Side-chain swaps in a minibinder designed against an Actinomycetes acylphosphatase

Target sequence: MIRRRVVVSGRVQGVFFRDTCRREAHAAGVTGWVRNLADGTVEAAFEGSPDAVDRMVKWTRKGPPDAVVYDTTVTDEPPEGADTFTVLPTPR

Starting binder sequence: SPDYDEDEDNEESWTIETIEIRLRFLREVERIIRRKLRRLRRQGDSEENREEIERYRKALRKAQAFERRYRRRLRRKRAAQ

Here is the predicted structure of the unmutated complex.
């Protein structure tokens, strides 16, 4: 069980990134969350088996069909025991 | 949800100002991708570099296609004024 935090940069908001990410996470058995940030990026946390989390991180480098991704930053985090995958609001 | 992406895809209702802002952002994205491609091409001809170059080439083509689409929409909106 591992956890990774990603920030995805590019044309990544307004392209169904969050909804598609949630569907991909459910299919991979990954928990955590995804959200838009005010600076135009998408941030996510992925928790699960190493192979499942790695697939999710690789998926974010492409995103949904309409996305244009030019950067994904990845940080390791301690697992938090998340049991669902949710879309979070943009922080204020 | 207020953050649901479908509301942001109502392209037909965009004002001229919104289209212009979206075009400026797309051009910035293209410029960043071109810079990354120039750097990768200088680093030599490895299998890893070739794969990354192809990924950025696809991303650039996608951004250019959206730019053409938004330019057409802008022309139509200006002609209707």
């Amino acid at each position: 069980m591992i956890r990774r935090r990603v920030v995805v940069s590019g044309r990544v908001q307004g392209v169904f990134f969050r909804d598609t990410c949630r569907r991909e996470a459910h299919a991979a058995g990954v928990t955590g969350w995804v959200r838009n940030l005010a600076d135009g990026t998408v941030e996510a946390a992925f928790e699960g088996s190493p192979d499942a989390v790695d697939r999710m991180v690789k998926w974010t480098r492409k995103g949904p069909p309409d996305a244009v991704v030019y950067d994904t930053t990845v940080t390791d985090e301690p697992p938090e025991g998340a049991d669902t995958f949710t879309v979070l609001p943009t922080p204020r | 949800s207020p953050d649901y992406d479908e509301d942001e895809d109502n392209e037909e209702s965009w004002t001229i100002e919104t289209i212009e802002i979206r075009l400026r952002f797309l051009r910035e994205v293209e410029r960043i991708i071109r810079r990354k491609l120039r750097r990768l091409r200088r680093q030599g001809d490895s299998e890893e570099n070739r794969e990354e170059i192809e990924r950025y080439r696809k991303a650039l083509r996608k951004a250019q296609a959206f730019e053409r689409r938004y330019r057409r929409r802008l022309r139509r909106k200006r002609a209707a004024q």

The site on this Actinomycetes acylphosphatase takes in strand residues Gly10, Arg11 and Val68 to Asp71, the stretch from Arg61 to Ala67, and a loop running from Gly14 into a helix that begins at Phe17. The 81-residue binder lays two helices against the strands and extends its N-terminal tail to that loop. All structures and effects on binding described here are computed predictions, not laboratory measurements. The starting design is the initial running best.

The first candidate changes leucine 26 to tyrosine in the binder's first helix, where the leucine only grazes target Arg11. It ranks far lower than the running best. No reliable pose emerges, perhaps because the larger ring is hard to accommodate here.

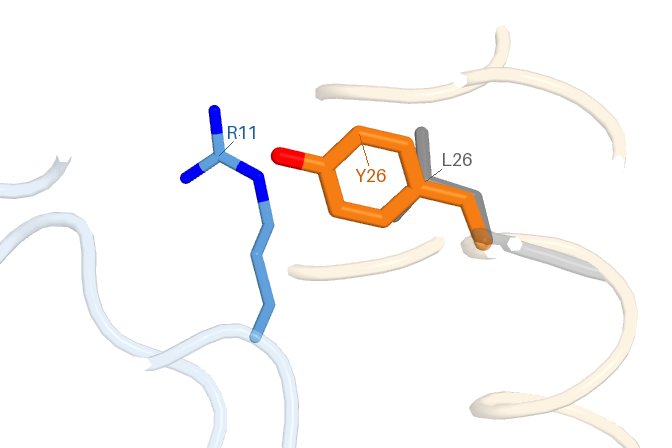
Leucine 26 to tyrosine near target Arg11, with the variant overlaid on the earlier pose and the old side chain gray, the new one orange and target residues blue. Each close-up shows one of several predicted models, with close polar atoms joined by dashes; the text follows the consensus of the predictions, so the two can differ.

The next candidate pairs phenylalanine 25 to valine with arginine 55 to tyrosine. Binder Phe25 rests on target Gly10 and Arg11, while Arg55, in the second helix, hydrogen-bonds to the backbone of target Arg61. The result is a predicted loss. The binder shifts, leaving Val25 scarcely in reach of target Gly10 and Tyr55 brushing target Val69. The tail finds new contacts, but binder Asp5 loses its salt bridge to target Arg18, and binder Lys36 and Tyr56 lose contacts with target Tyr70. Either swap could be responsible.

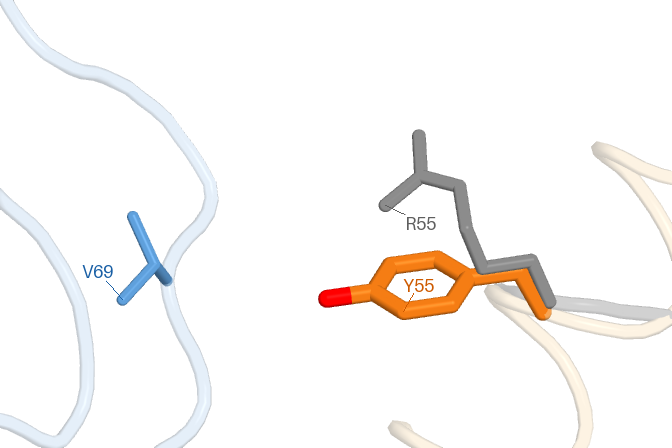
Arginine 55 to tyrosine beside target Val69, with the old binder overlaid on the new pose.

Phenylalanine 66 to leucine alters a second-helix residue that lies against target Arg11 and Asp66. This is predicted to impair binding severely. The complex has no dependable pose, which suggests that the broad aromatic face provides support a leucine cannot match in this design.

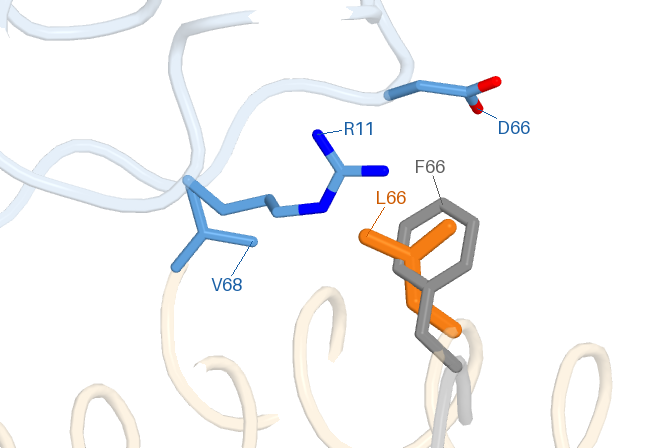
Phenylalanine 66 to leucine, with target Arg11, Asp66 and Val68.

Glutamate 6 to glycine is tried together with arginine 55 to tyrosine. Binder Glu6 sits in the tail against target Phe16, and Arg55 bonds to the backbone of target Arg61. The pair scores far below the running best. Its placement on the target is uncertain, so contacts cannot show which swap matters more.

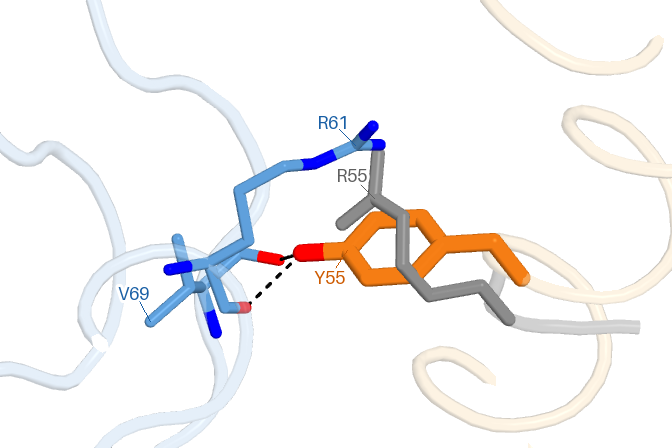
Arginine 55 to tyrosine, with target Arg61 and Val69.

Arginine 55 to tyrosine is then made alone, again replacing the side chain that bonds to the backbone of target Arg61. The candidate ranks lower. Yet Tyr55 keeps that bond, adds one to the backbone of target Val69 and packs against Arg61. These contacts do not explain the loss, though a rigid ring may fit here less comfortably than a flexible chain.

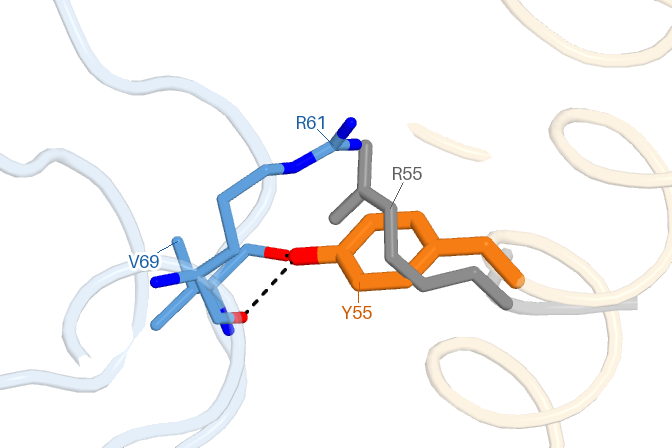
Arginine 55 to tyrosine as a single swap, near target Arg61 and Val69.

Alanine 59 to valine changes a second-helix residue in faint contact with target Val68 and Val69. A large predicted loss follows, and the binder cannot be placed with confidence. The helix probably passes so close to the target strand that there is little room beyond a methyl group.

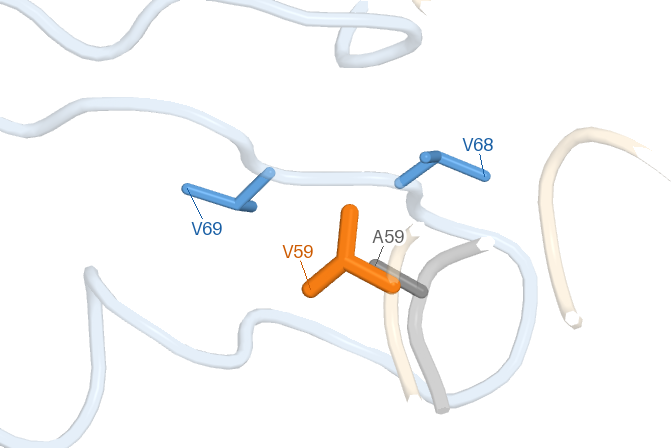
Alanine 59 to valine, facing target Val68 and Val69.

Another candidate combines tyrosine 4 to proline with phenylalanine 66 to leucine. Binder Tyr4 lightly touches target Arg18, and Phe66 covers target Arg11 and Asp66. It scores well below the running best, by a large margin, and yields no trustworthy pose. Leu66 does as much by itself, so the proline's effect remains unknown.

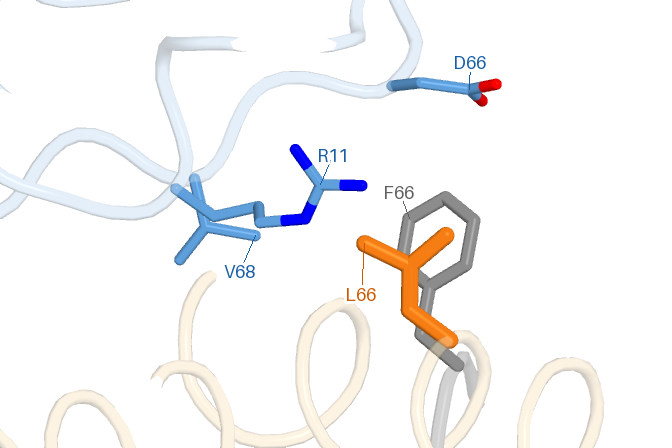
Phenylalanine 66 to leucine, shown among target Arg11, Asp66 and Val68.

Glutamate 6 to glycine now accompanies valine 29 to isoleucine. Binder Glu6 leans on target Phe16, and Val29, in the first helix, on target Tyr70. The combination is predicted to improve binding and becomes the running best. Ile29 still meets Tyr70 and also reaches target Gly10 and Arg11, so its extra carbon plausibly fills a gap. Gly6 only skims target Gly14 to Phe16, but the tail gains hydrogen bonds from binder Asp3 to target Thr90, from the Tyr4 backbone to target Arg18, and between the backbones of Asp5 and target Val15. Glycine's flexibility may let the tail settle, although neither swap is tested alone.

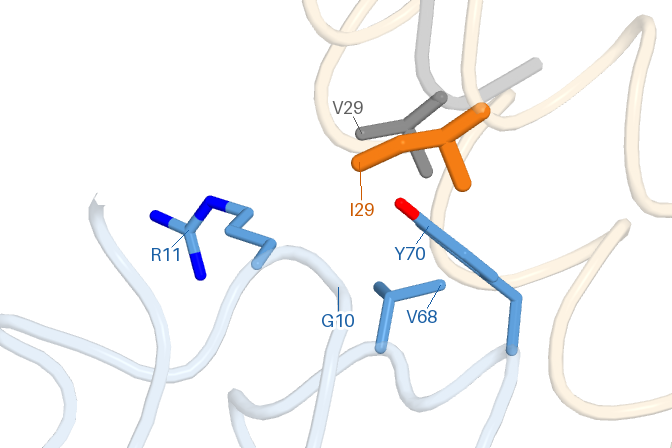
Valine 29 to isoleucine, with target Gly10, Arg11, Val68 and Tyr70.

On this background, phenylalanine 25 to glutamine replaces a ring resting on target Gly10. The candidate scores below the running best. Gln25 makes no lasting contact with the target. Glycine leaves its backbone exposed, and a flat nonpolar ring likely covers that surface better than a flexible amide does.

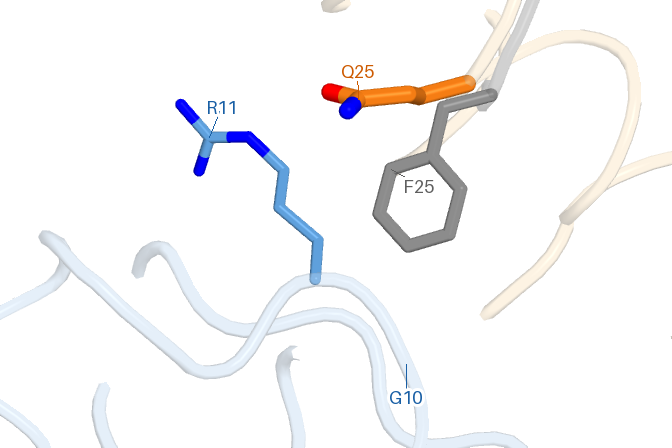
Phenylalanine 25 to glutamine, near target Gly10 and Arg11.

Tyrosine 56 to leucine changes a binder residue that packs against target Tyr70 and hydrogen-bonds to its backbone. This brings a predicted gain, and Leu56 joins Gly6 and Ile29 in the running best. The leucine keeps the packing but cannot make the bond. Neighbouring binder Arg55 now bonds to the backbone of target Val69 and Tyr70, while binder Asp3 loses its side-chain bond to target Thr90. The smaller residue may preserve the nonpolar contact while giving the arginine access to the strand.

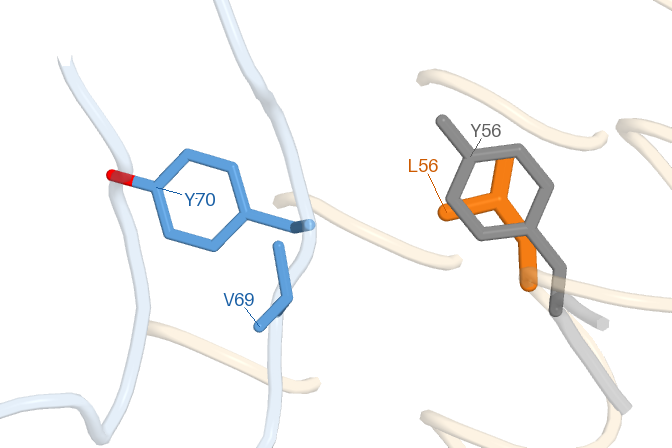
Tyrosine 56 to leucine, beside target Val69 and Tyr70.

Leucine 26 to tyrosine is next combined with arginine 55 to tyrosine. Binder Leu26 grazes target Arg11. Arg55 now bonds to the backbone of target Arg61, Val69 and Tyr70, and lies against the like-charged Arg61 side chain. The candidate ranks far lower. Tyr26 packs on and hydrogen-bonds to Arg11, but Tyr55 lacks the bond to Tyr70, and binder Ala63 parts from target Val68. The added bulk may ease the second helix off the strand, and each swap alone also fares poorly in the starting design.

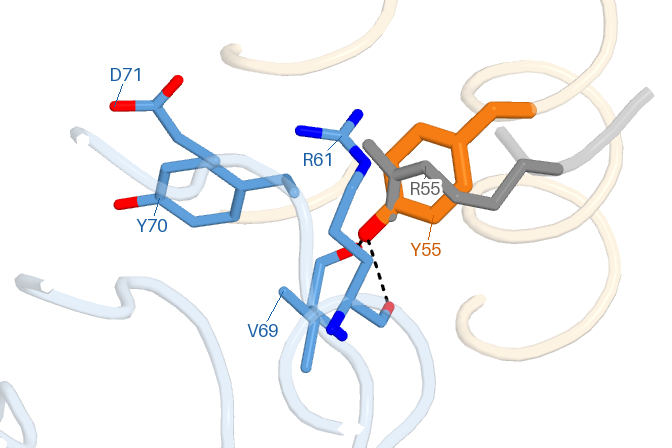
Arginine 55 to tyrosine, with target Arg61, Val69, Tyr70 and Asp71.

A further candidate carries leucine 26 to alanine and lysine 36 to glutamine. Binder Leu26 is at the edge of target Arg11, while Lys36 lies along target Tyr70 and forms a salt bridge with Asp71. Together they are predicted to impair binding. Ala26 has no persistent target contact, and Gln36 bonds to the Tyr70 backbone instead of pairing with Asp71. Binder Ala63 leaves target Val68, although binder Asp3 gains bonds to target Arg18 and Thr90. The missing charge pair is a plausible cause, but the smaller residue at 26 may contribute.

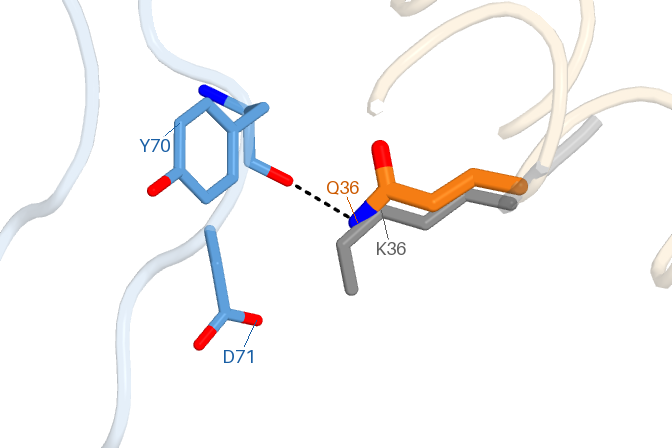
Lysine 36 to glutamine, next to target Tyr70 and Asp71.

Phenylalanine 25 to valine and arginine 55 to tyrosine are paired again, this time in the current running best. Binder Phe25 covers target Gly10 and Arg11, and Arg55 bonds to the backbone of target Arg61, Val69 and Tyr70. The predicted loss is large. Val25 no longer reliably touches the target, Tyr55 trades the Tyr70 bond for packing, and the salt bridge from binder Lys36 to target Asp71 disappears. Valine seems too short to replace the ring, though the swaps cannot be separated.

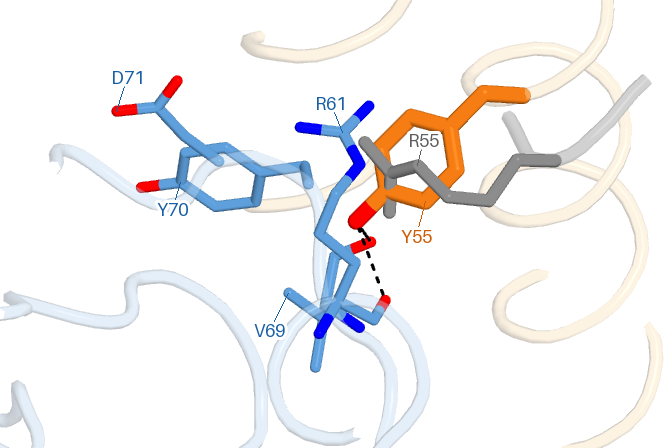
Arginine 55 to tyrosine, shown against target Arg61 and Val69 to Asp71.

Arginine 55 to tyrosine is also paired with phenylalanine 66 to leucine. Binder Arg55 makes the same backbone bonds, and Phe66 spans target Arg11, Asp66 and Val68. This candidate scores below the running best. Unlike earlier Leu66 variants it holds a pose, in which the leucine retains only Asp66. Tyr55 again packs on target Tyr70 without bonding to it, and binder Lys36 loses its salt bridge. Binder Asp3 gains bonds to target Arg18 and Thr90, but binder Glu11 approaches the like-charged target Asp66. Reduced coverage at position 66 likely accounts for part of the loss.

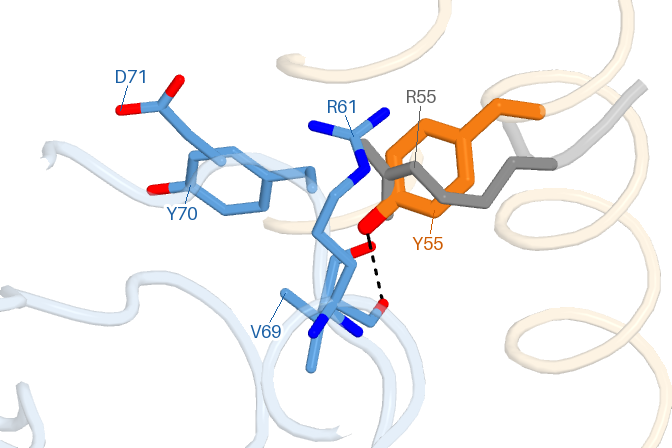
Arginine 55 to tyrosine, near target Arg61, Val69, Tyr70 and Asp71.

Alanine 59 to lysine revisits the binder position that just touches target Val68 and Val69. The swap is predicted to impair binding greatly, and no credible pose is found. As with valine, crowding is the likely reason, perhaps compounded by burying a charge.

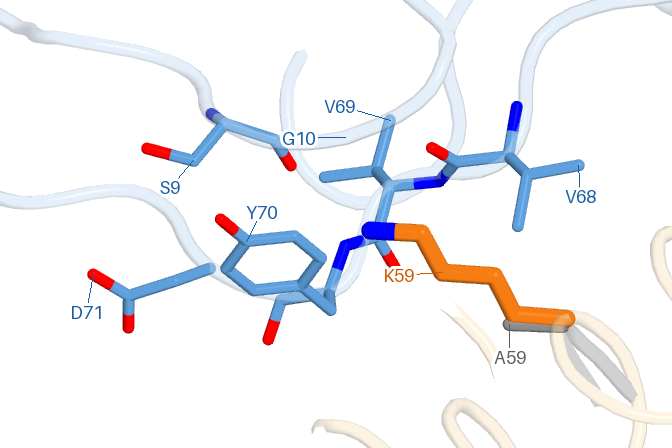
Alanine 59 to lysine, with the variant overlaid on the earlier pose near target Ser9, Gly10 and Val68 to Asp71.

Aspartate 5 to glutamine comes with isoleucine 33 to alanine. Binder Asp5 makes backbone-to-backbone bonds with target Gly14 to Phe16, while its side chain bonds to the backbone of Phe17 to Asp19 and forms a salt bridge with Arg18. Binder Ile33 packs on target Tyr70. The pair ranks far lower. Gln5 merely rests on Gly14, and Ala33 hardly reaches Tyr70. Binder Ile29 and Leu56 also lose that ring, and Ala63 loses target Val68. A short carboxylate suits the free backbone amides at the start of a helix, which may explain the tail's release, but both swaps remove contacts and the blame cannot be divided.

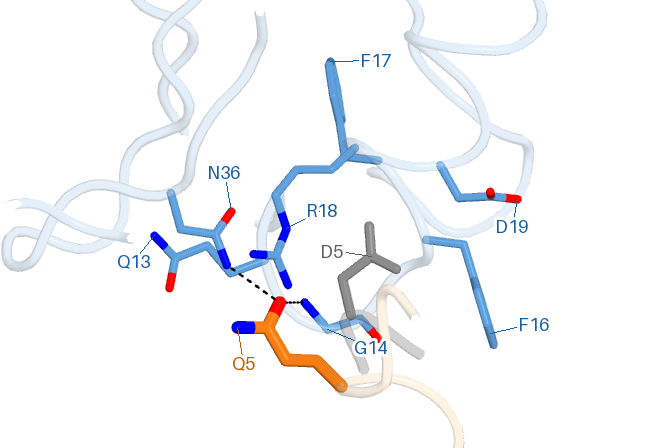
Aspartate 5 to glutamine, with target Gln13, Gly14, Phe16 to Asp19 and Asn36.

Arginine 55 to leucine replaces the binder side chain that bonds to the backbone of target Arg61, Val69 and Tyr70. The candidate ranks about level with the running best, which is retained. Leu55 simply packs against target Arg61 and Lys62. Nonpolar contact and relief of repulsion with Arg61 may offset the lost hydrogen bonds.

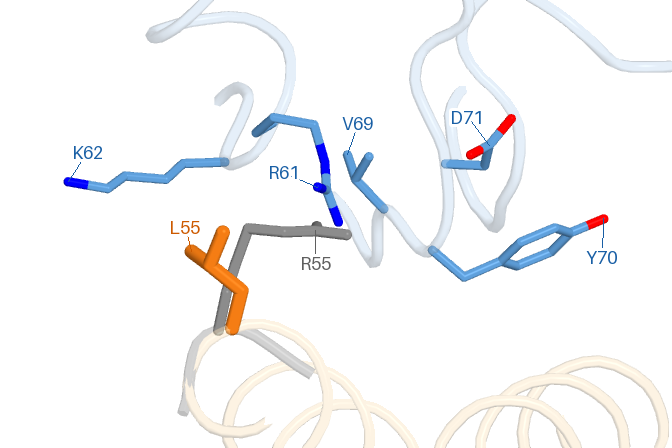
Arginine 55 to leucine, with target Arg61, Lys62 and Val69 to Asp71.

The best design overall carries glutamate 6 to glycine, valine 29 to isoleucine and tyrosine 56 to leucine. It ranks far higher than the starting design, and its interface is predicted with confidence.

Final binder sequence: SPDYDGDEDNEESWTIETIEIRLRFLREIERIIRRKLRRLRRQGDSEENREEIERLRKALRKAQAFERRYRRRLRRKRAAQ

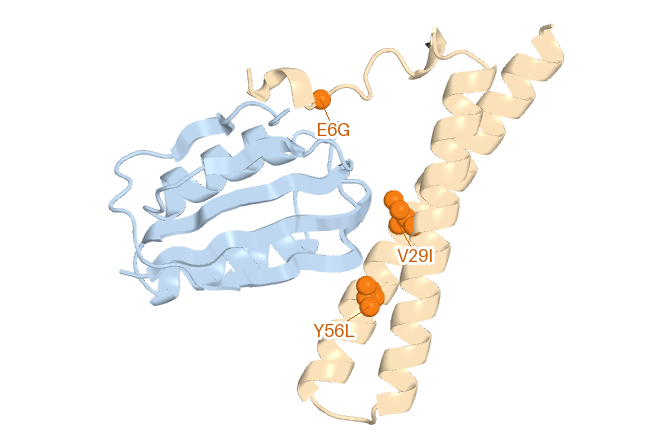
The final complex, with the target pale blue, the binder pale orange and the side chains that differ from the start as orange spheres.

The predictions favor a binder that surrounds target Tyr70 with aliphatic side chains, here Ile29, Ile32, Ile33 and Leu56, with Lys36 alongside to pair with target Asp71. They favor aromatic rings at binder positions 25 and 66, covering target Gly10, Arg11, Asp66 and Val68, and a small alanine at 59. In the tail, the preferred arrangement has Asp5 nestled against target Gly14 to Asp19, followed by glycine, although the evidence for Asp5 and Gly6, as for Ile29, Ile33 and Lys36, comes from paired swaps. Binder Glu52, Lys62 and Tyr70 add polar contacts with target Arg61, the backbone of Pro65 and Ala67, and Arg11, respectively, but are never varied. Position 55 accepts arginine or leucine. The swaps to avoid, on these predictions, are tyrosine at 26 or 55, larger residues at 59, and smaller or polar replacements for the phenylalanines. Extra hydrogen bonds alone do not ensure a predicted gain, and close fit appears to matter more.